# Side-chain replacements in an antibody Fv directed at a DUF2187 protein

The target is a DUF2187 domain-containing protein from Bacillales, possibly a single domain of it. The site is a mostly helical surface with adjoining strands.

Target sequence: MSSYQDFLREKQRIDEYVKNGYKITAVVGTLDGDSVELEKENTGEKQSILLRNADARKYITTLLIKRQLQKQ

Starting Fv: VH: EVQLVQSGAEVKKPGASVKVSCKASGYTFTSYSMHWVRQAPGQGLEWIGYISPYTGKATYRRKFQGRVTMTADTSTSTVYMELSSLRSEDTAVYYCARGLGTGSFHLFLYWGQGTLVTVSS VL: DVQVTQSPSSLSASVGDRVTITCRSSQSLLDSTGVNFLSWYLHKPGKAPQLLIYEASTRYSGVPDRFSGSGSGTDFTLTISSLQPEDFATYYCQQYWDEPFTFGQGTKVEIK

All structures and effects on binding come from a prediction model, so they are plausible estimates and not measurements. The prefixes H: and L: mark the binder's heavy and light chains, target residues have no prefix, and numbering is sequential along each chain. Each variant is made from, and compared with, the best design so far, called the incumbent.

At the start, CDR-H3 spans strand residue V27 and the helical residues I60, T61, L64 and I65. CDR-L1 lies against F7, D55 and K58.

## CDR-H3 and the neighbouring light-chain loops

The variant with H:Y32->Q and L:V35->Y ranks far lower than the start. The original residues only graze Q68 and T62, respectively. The variant cannot be placed reliably on the target, and those slight contacts do not explain the drop.

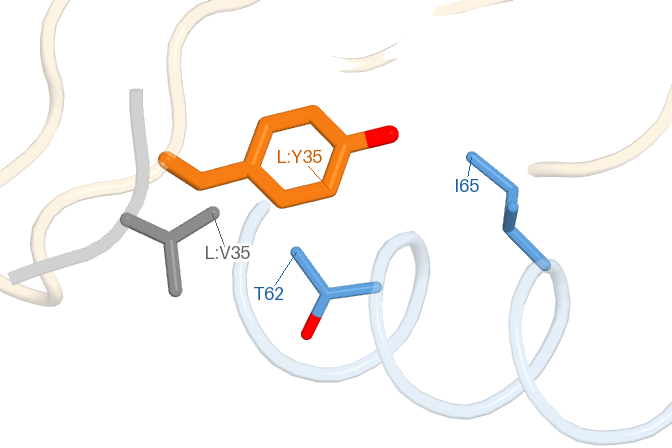
L:V35->Y near T62 and I65, with the old side chain gray, the new one orange and target residues blue. The close-ups each come from a single predicted structure, whose polar contacts are dashed; only those that persist from model to model count as bonds in the text.

Combining H:L100->T with L:F37->M gives a much poorer predicted binder. In the incumbent, H:L100 rests against I65 and its backbone hydrogen-bonds to Q68, while L:F37 covers K58 and T61. No dependable pose emerges, but a shorter side chain and a lost ring plausibly weaken nonpolar packing along the helix.

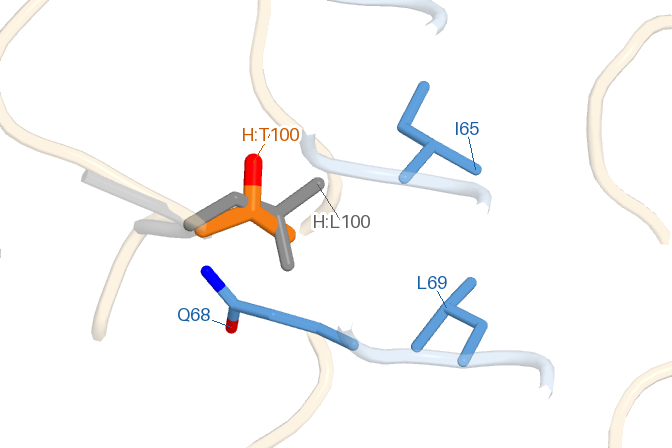
H:L100->T with I65, Q68 and L69, the variant overlaid on the earlier design's pose.

Together, H:G103->D and L:E55->R are predicted to destabilize the complex greatly. The glycine shares a backbone hydrogen bond with V27, and the glutamate brushes T62 and I65. The new binding mode is uncertain, and either a carboxylate beside the strand or the charge reversal beside the helix could be responsible.

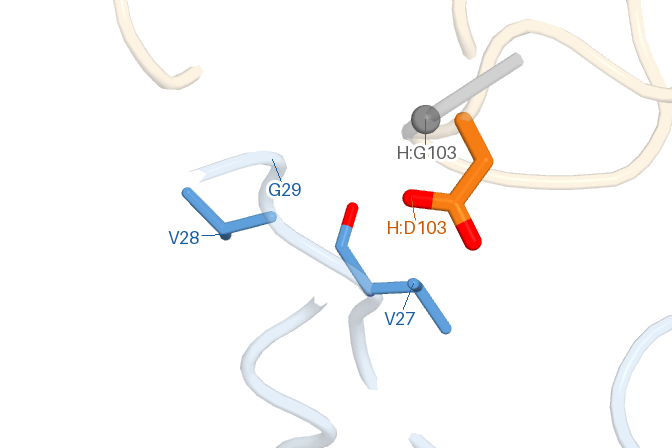
H:G103->D with V27, V28 and G29, the variant overlaid on the earlier design's pose.

H:L107->I leaves the rank about unchanged, and the start remains the incumbent. Both isomers contact I65, which suggests that this hydrophobic contact tolerates a shift in branching.

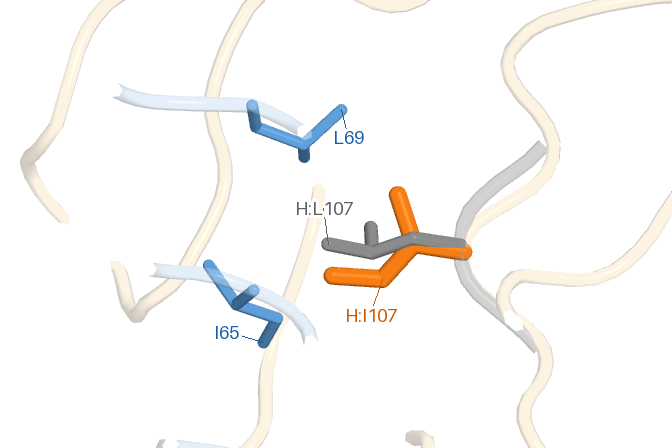
H:L107->I beside I65 and L69.

## CDR-L1 at the helices and CDR-H3 at the strand

With L:S32->Y and L:T58->K, the design ranks higher and becomes the incumbent. The tyrosine gives up the serine's hydrogen bond to D55, but keeps contact with F7 and D55 and also reaches Y4. The lysine only skims Q70, from a position that had no steady contact. Packing among aromatic rings is the likelier benefit, although neither replacement is tested alone.

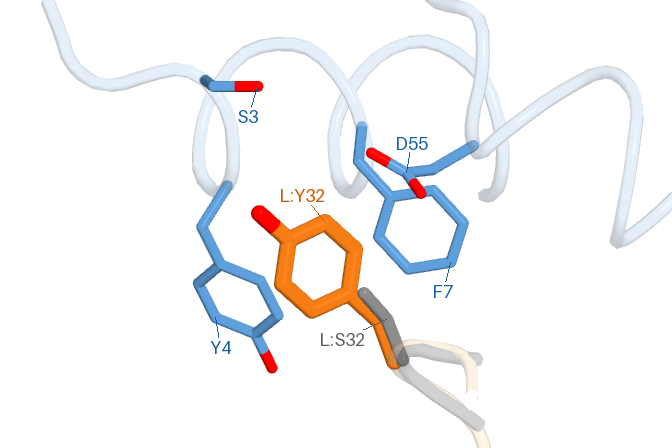
L:S32->Y among S3, Y4, F7 and D55.

The pair H:T102->F and L:W97->Y ranks worse. The phenylalanine lies along T25, A26 and V27 but lacks the hydroxyl that lets threonine bond to the V27 backbone. Either ring at L:97 contacts K58, and L:D98 gains a salt bridge to that lysine. The lost bond to the strand may outweigh these additions.

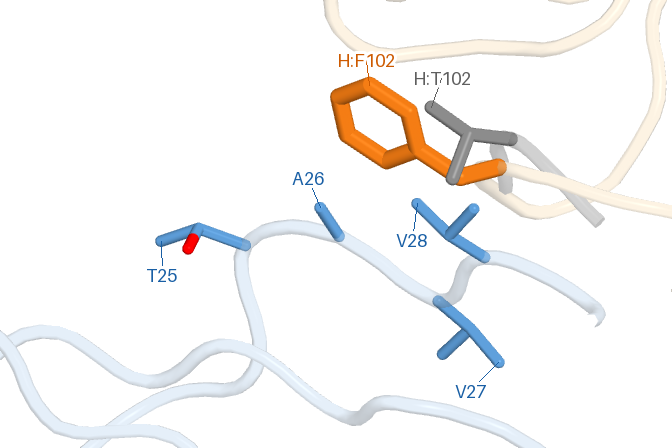
H:T102->F along T25, A26, V27 and V28.

A variant carrying H:Y32->F and L:F37->R ranks far lower. H:32 still only grazes Q68. The arginine hydrogen-bonds to T62 and the K58 backbone, but both L:37 and L:Y96 lose their packing against T61, and H:L100 loses its bond to Q68. Polar contacts may be a poor substitute for the L:F37 ring, though the heavy-chain change may also count.

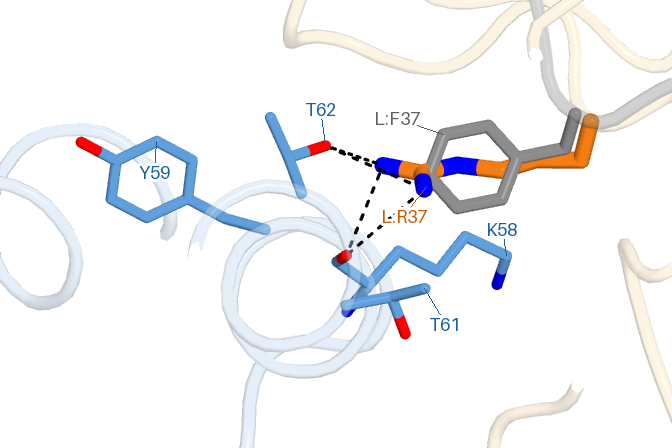
L:F37->R beside K58, Y59, T61 and T62.

H:G103->A is predicted to stabilize the complex and is carried forward. Packing against V27 takes the place of the glycine's backbone hydrogen bond to that residue. A methyl group probably suits the nonpolar valine, whereas the aspartate tried earlier brings more bulk and a charge.

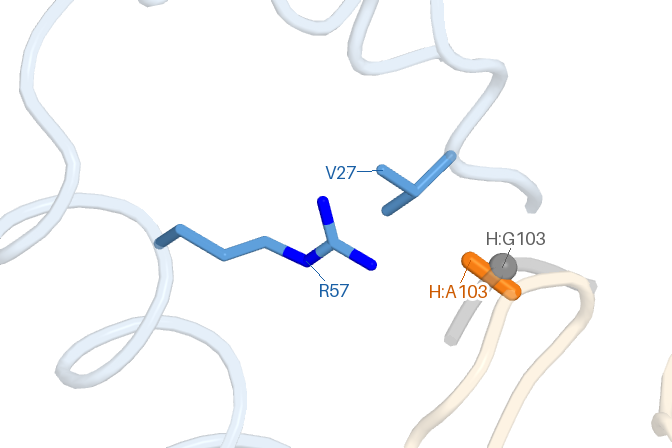
H:G103->A near V27 and R57.

H:H106->G with L:D31->H yields a better predicted binder, and both replacements are kept. The aspartate has only marginal contact with K58 and T62, whereas L:H31 nestles among F7, D55, K58 and Y59 and hydrogen-bonds to the D55 backbone. Filling this space and removing a negative charge near D55 may both help. H:106 has no steady contact before or after, but nearby H:S104 gains a backbone hydrogen bond to R57, so the glycine may contribute through loop shape.

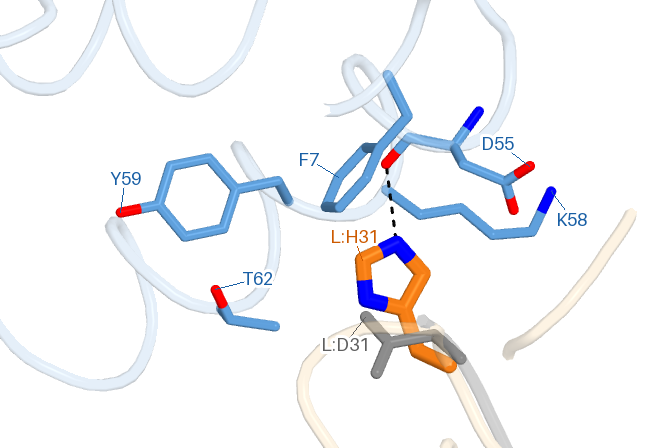
L:D31->H among F7, D55, K58, Y59 and T62.

## Light-chain contacts around Q70 and D55

The framework replacement L:Y54->L ranks about level with the incumbent and is not kept. Leucine retains contact with I65 but gives up L69 and Q70, including the hydrogen bond to Q70. Those outer contacts may be dispensable, or offset by new hydrogen bonds from H:Y32 to K71 and from L:Y60 to Q72.

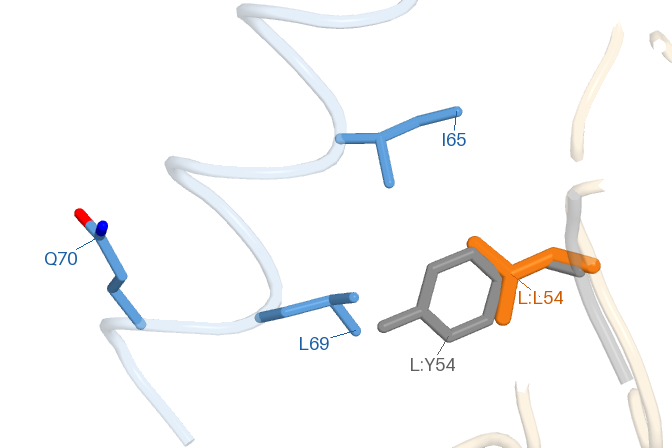
L:Y54->L beside I65, L69 and Q70.

Introducing L:Y32->T and L:D98->Y makes the design rank far worse. The replacements remove the ring that meets Y4, F7 and D55 and the carboxylate that pairs with K58 in the incumbent. Either loss could matter, and the modelled pose is too uncertain to separate them.

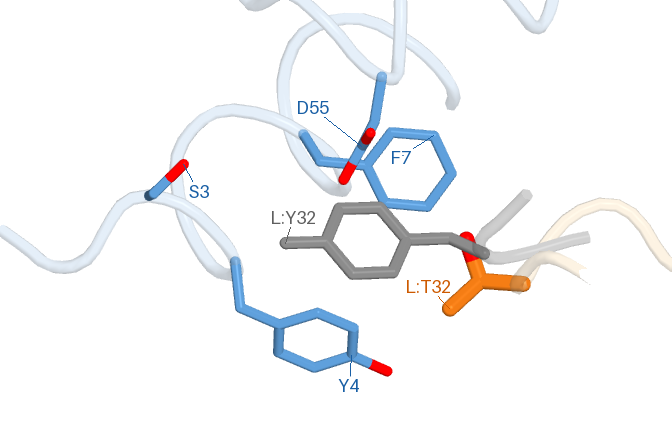
L:Y32->T with S3, Y4, F7 and D55.

The rank holds about steady with L:V35->S and L:Y54->I, so the incumbent stays. Serine keeps little of the valine's contact with T62, and isoleucine, like leucine before it, retains only I65. An aliphatic side chain thus appears sufficient at L:54.

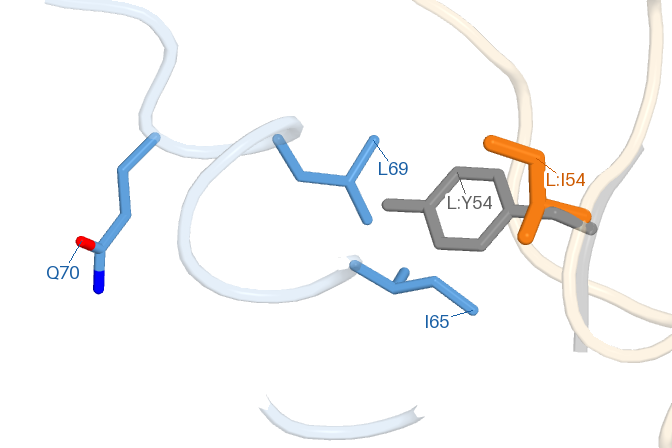
L:Y54->I beside I65, L69 and Q70.

## The surfaces around T61 and F7

H:F105->S and L:chain partners unchanged aside, the paired heavy-chain replacement is H:L107->T, and the two together are predicted to destabilize the complex severely. In the incumbent, H:F105 bridges strand and helix through V27, R57, I60, T61 and L64, while H:L107 touches I65. No reliable pose results, presumably because small polar side chains cannot cover this largely hydrophobic patch.

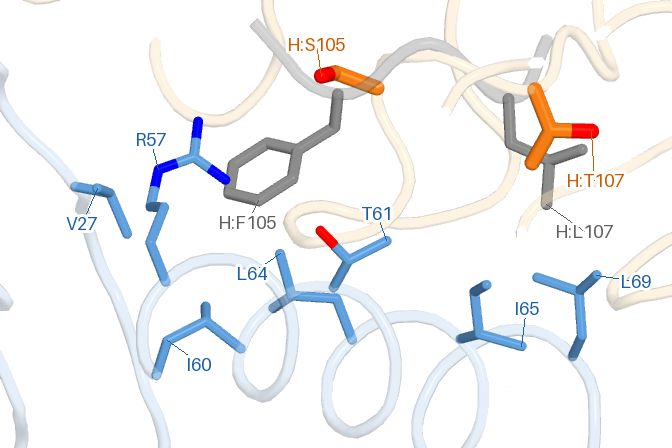
H:F105->S and H:L107->T with V27, R57, I60, T61, L64, I65 and L69, the variant overlaid on the earlier design's pose.

Pairing H:F105->P with L:Y32->L produces a poorer predicted binder. Proline scarcely reaches T61 and L64, and the bond from H:S104 to R57 disappears. Leucine keeps the tyrosine's partners Y4, F7 and D55, so the vacated H:105 site is the more evident cause.

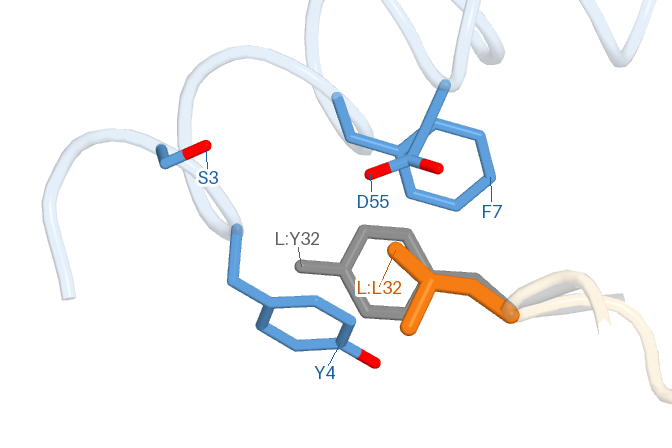
L:Y32->L with S3, Y4, F7 and D55.

With H:Y32->D and L:F37->Y, the variant ranks far lower. H:32 loses its slight touch on Q68. The tyrosine hydrogen-bonds to T61 and the K58 backbone but no longer packs against T61 or T62. Elsewhere, H:R98 approaches the like-charged K71, and CDR-H2 loses packing against the strand. Either replacement may disturb how the Fv sits.

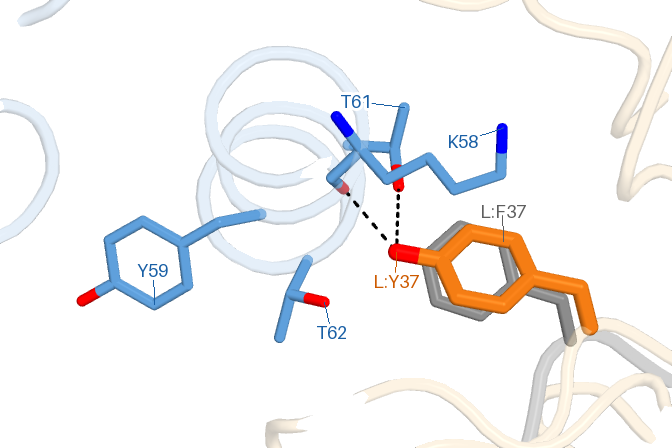
L:F37->Y beside K58, Y59, T61 and T62.

The combination of L:Y32->H and L:Y60->K ranks worse. Histidine preserves contact with Y4, F7 and D55 and adds a hydrogen bond to D55. The lysine abandons L69, and H:S104 again loses its bond to R57. Uncovering L69 is a plausible cost, although the smaller ring at L:32 may share the blame.

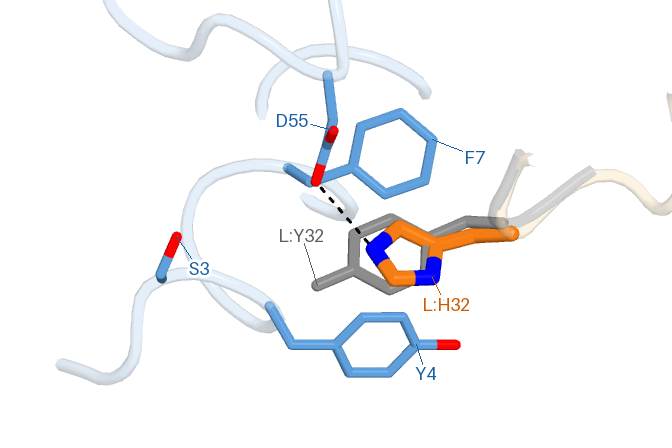
L:Y32->H with S3, Y4, F7 and D55.

H:Y32->I plus H:F105->M makes a much poorer predicted binder. Methionine holds V27, T61 and L64 but misses R57 and I60, and isoleucine makes no steady contact. The hydrogen bonds from H:L100 to Q68 and from L:Y54 to Q70 also vanish. Because the proline variant loses more at H:105 yet falls less, replacing H:Y32 probably contributes.

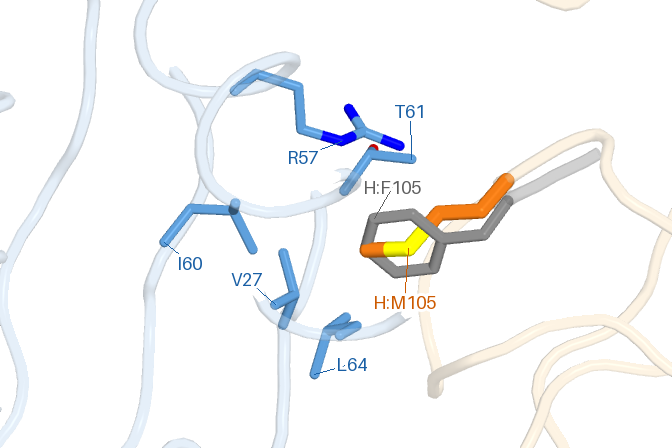
H:F105->M among V27, R57, I60, T61 and L64.

## The whole interface

The best design carries H:G103->A, H:H106->G, L:D31->H, L:S32->Y and L:T58->K. It ranks far higher than the start, and its interface is predicted with confidence.

Final Fv: VH: EVQLVQSGAEVKKPGASVKVSCKASGYTFTSYSMHWVRQAPGQGLEWIGYISPYTGKATYRRKFQGRVTMTADTSTSTVYMELSSLRSEDTAVYYCARGLGTASFGLFLYWGQGTLVTVSS VL: DVQVTQSPSSLSASVGDRVTITCRSSQSLLHYTGVNFLSWYLHKPGKAPQLLIYEASKRYSGVPDRFSGSGSGTDFTLTISSLQPEDFATYYCQQYWDEPFTFGQGTKVEIK

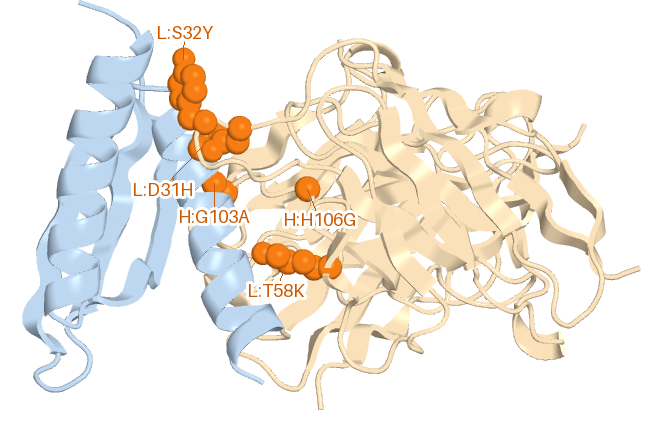
The final complex, with the target pale blue, the binder pale orange and side chains that differ from the start as orange spheres.

The predictions favor a hydrophobic centre, with phenylalanine at H:105 between V27 and the helix, phenylalanine at L:37 over K58 and T61, and aliphatic side chains at H:100 and H:107 against I65. At the strand, they favor a hydrogen-bonding threonine at H:102 and alanine at H:103, the only improvement isolated to a single replacement. Around Y4, F7 and D55 they favor rings, histidine at L:31 and tyrosine at L:32, with L:D98 pairing with K58 and L:Y60 covering L69 elsewhere on the site. L:54 accepts tyrosine, leucine or isoleucine.

The predictions disfavor smaller or more polar side chains in the centre, even where new hydrogen bonds form, as well as bulk at H:102 and negative charge at H:103. They also favor keeping H:Y32, since every variant that replaces it ranks far lower despite its slight contact. These cautions rest on paired replacements, so the share of each position remains an inference.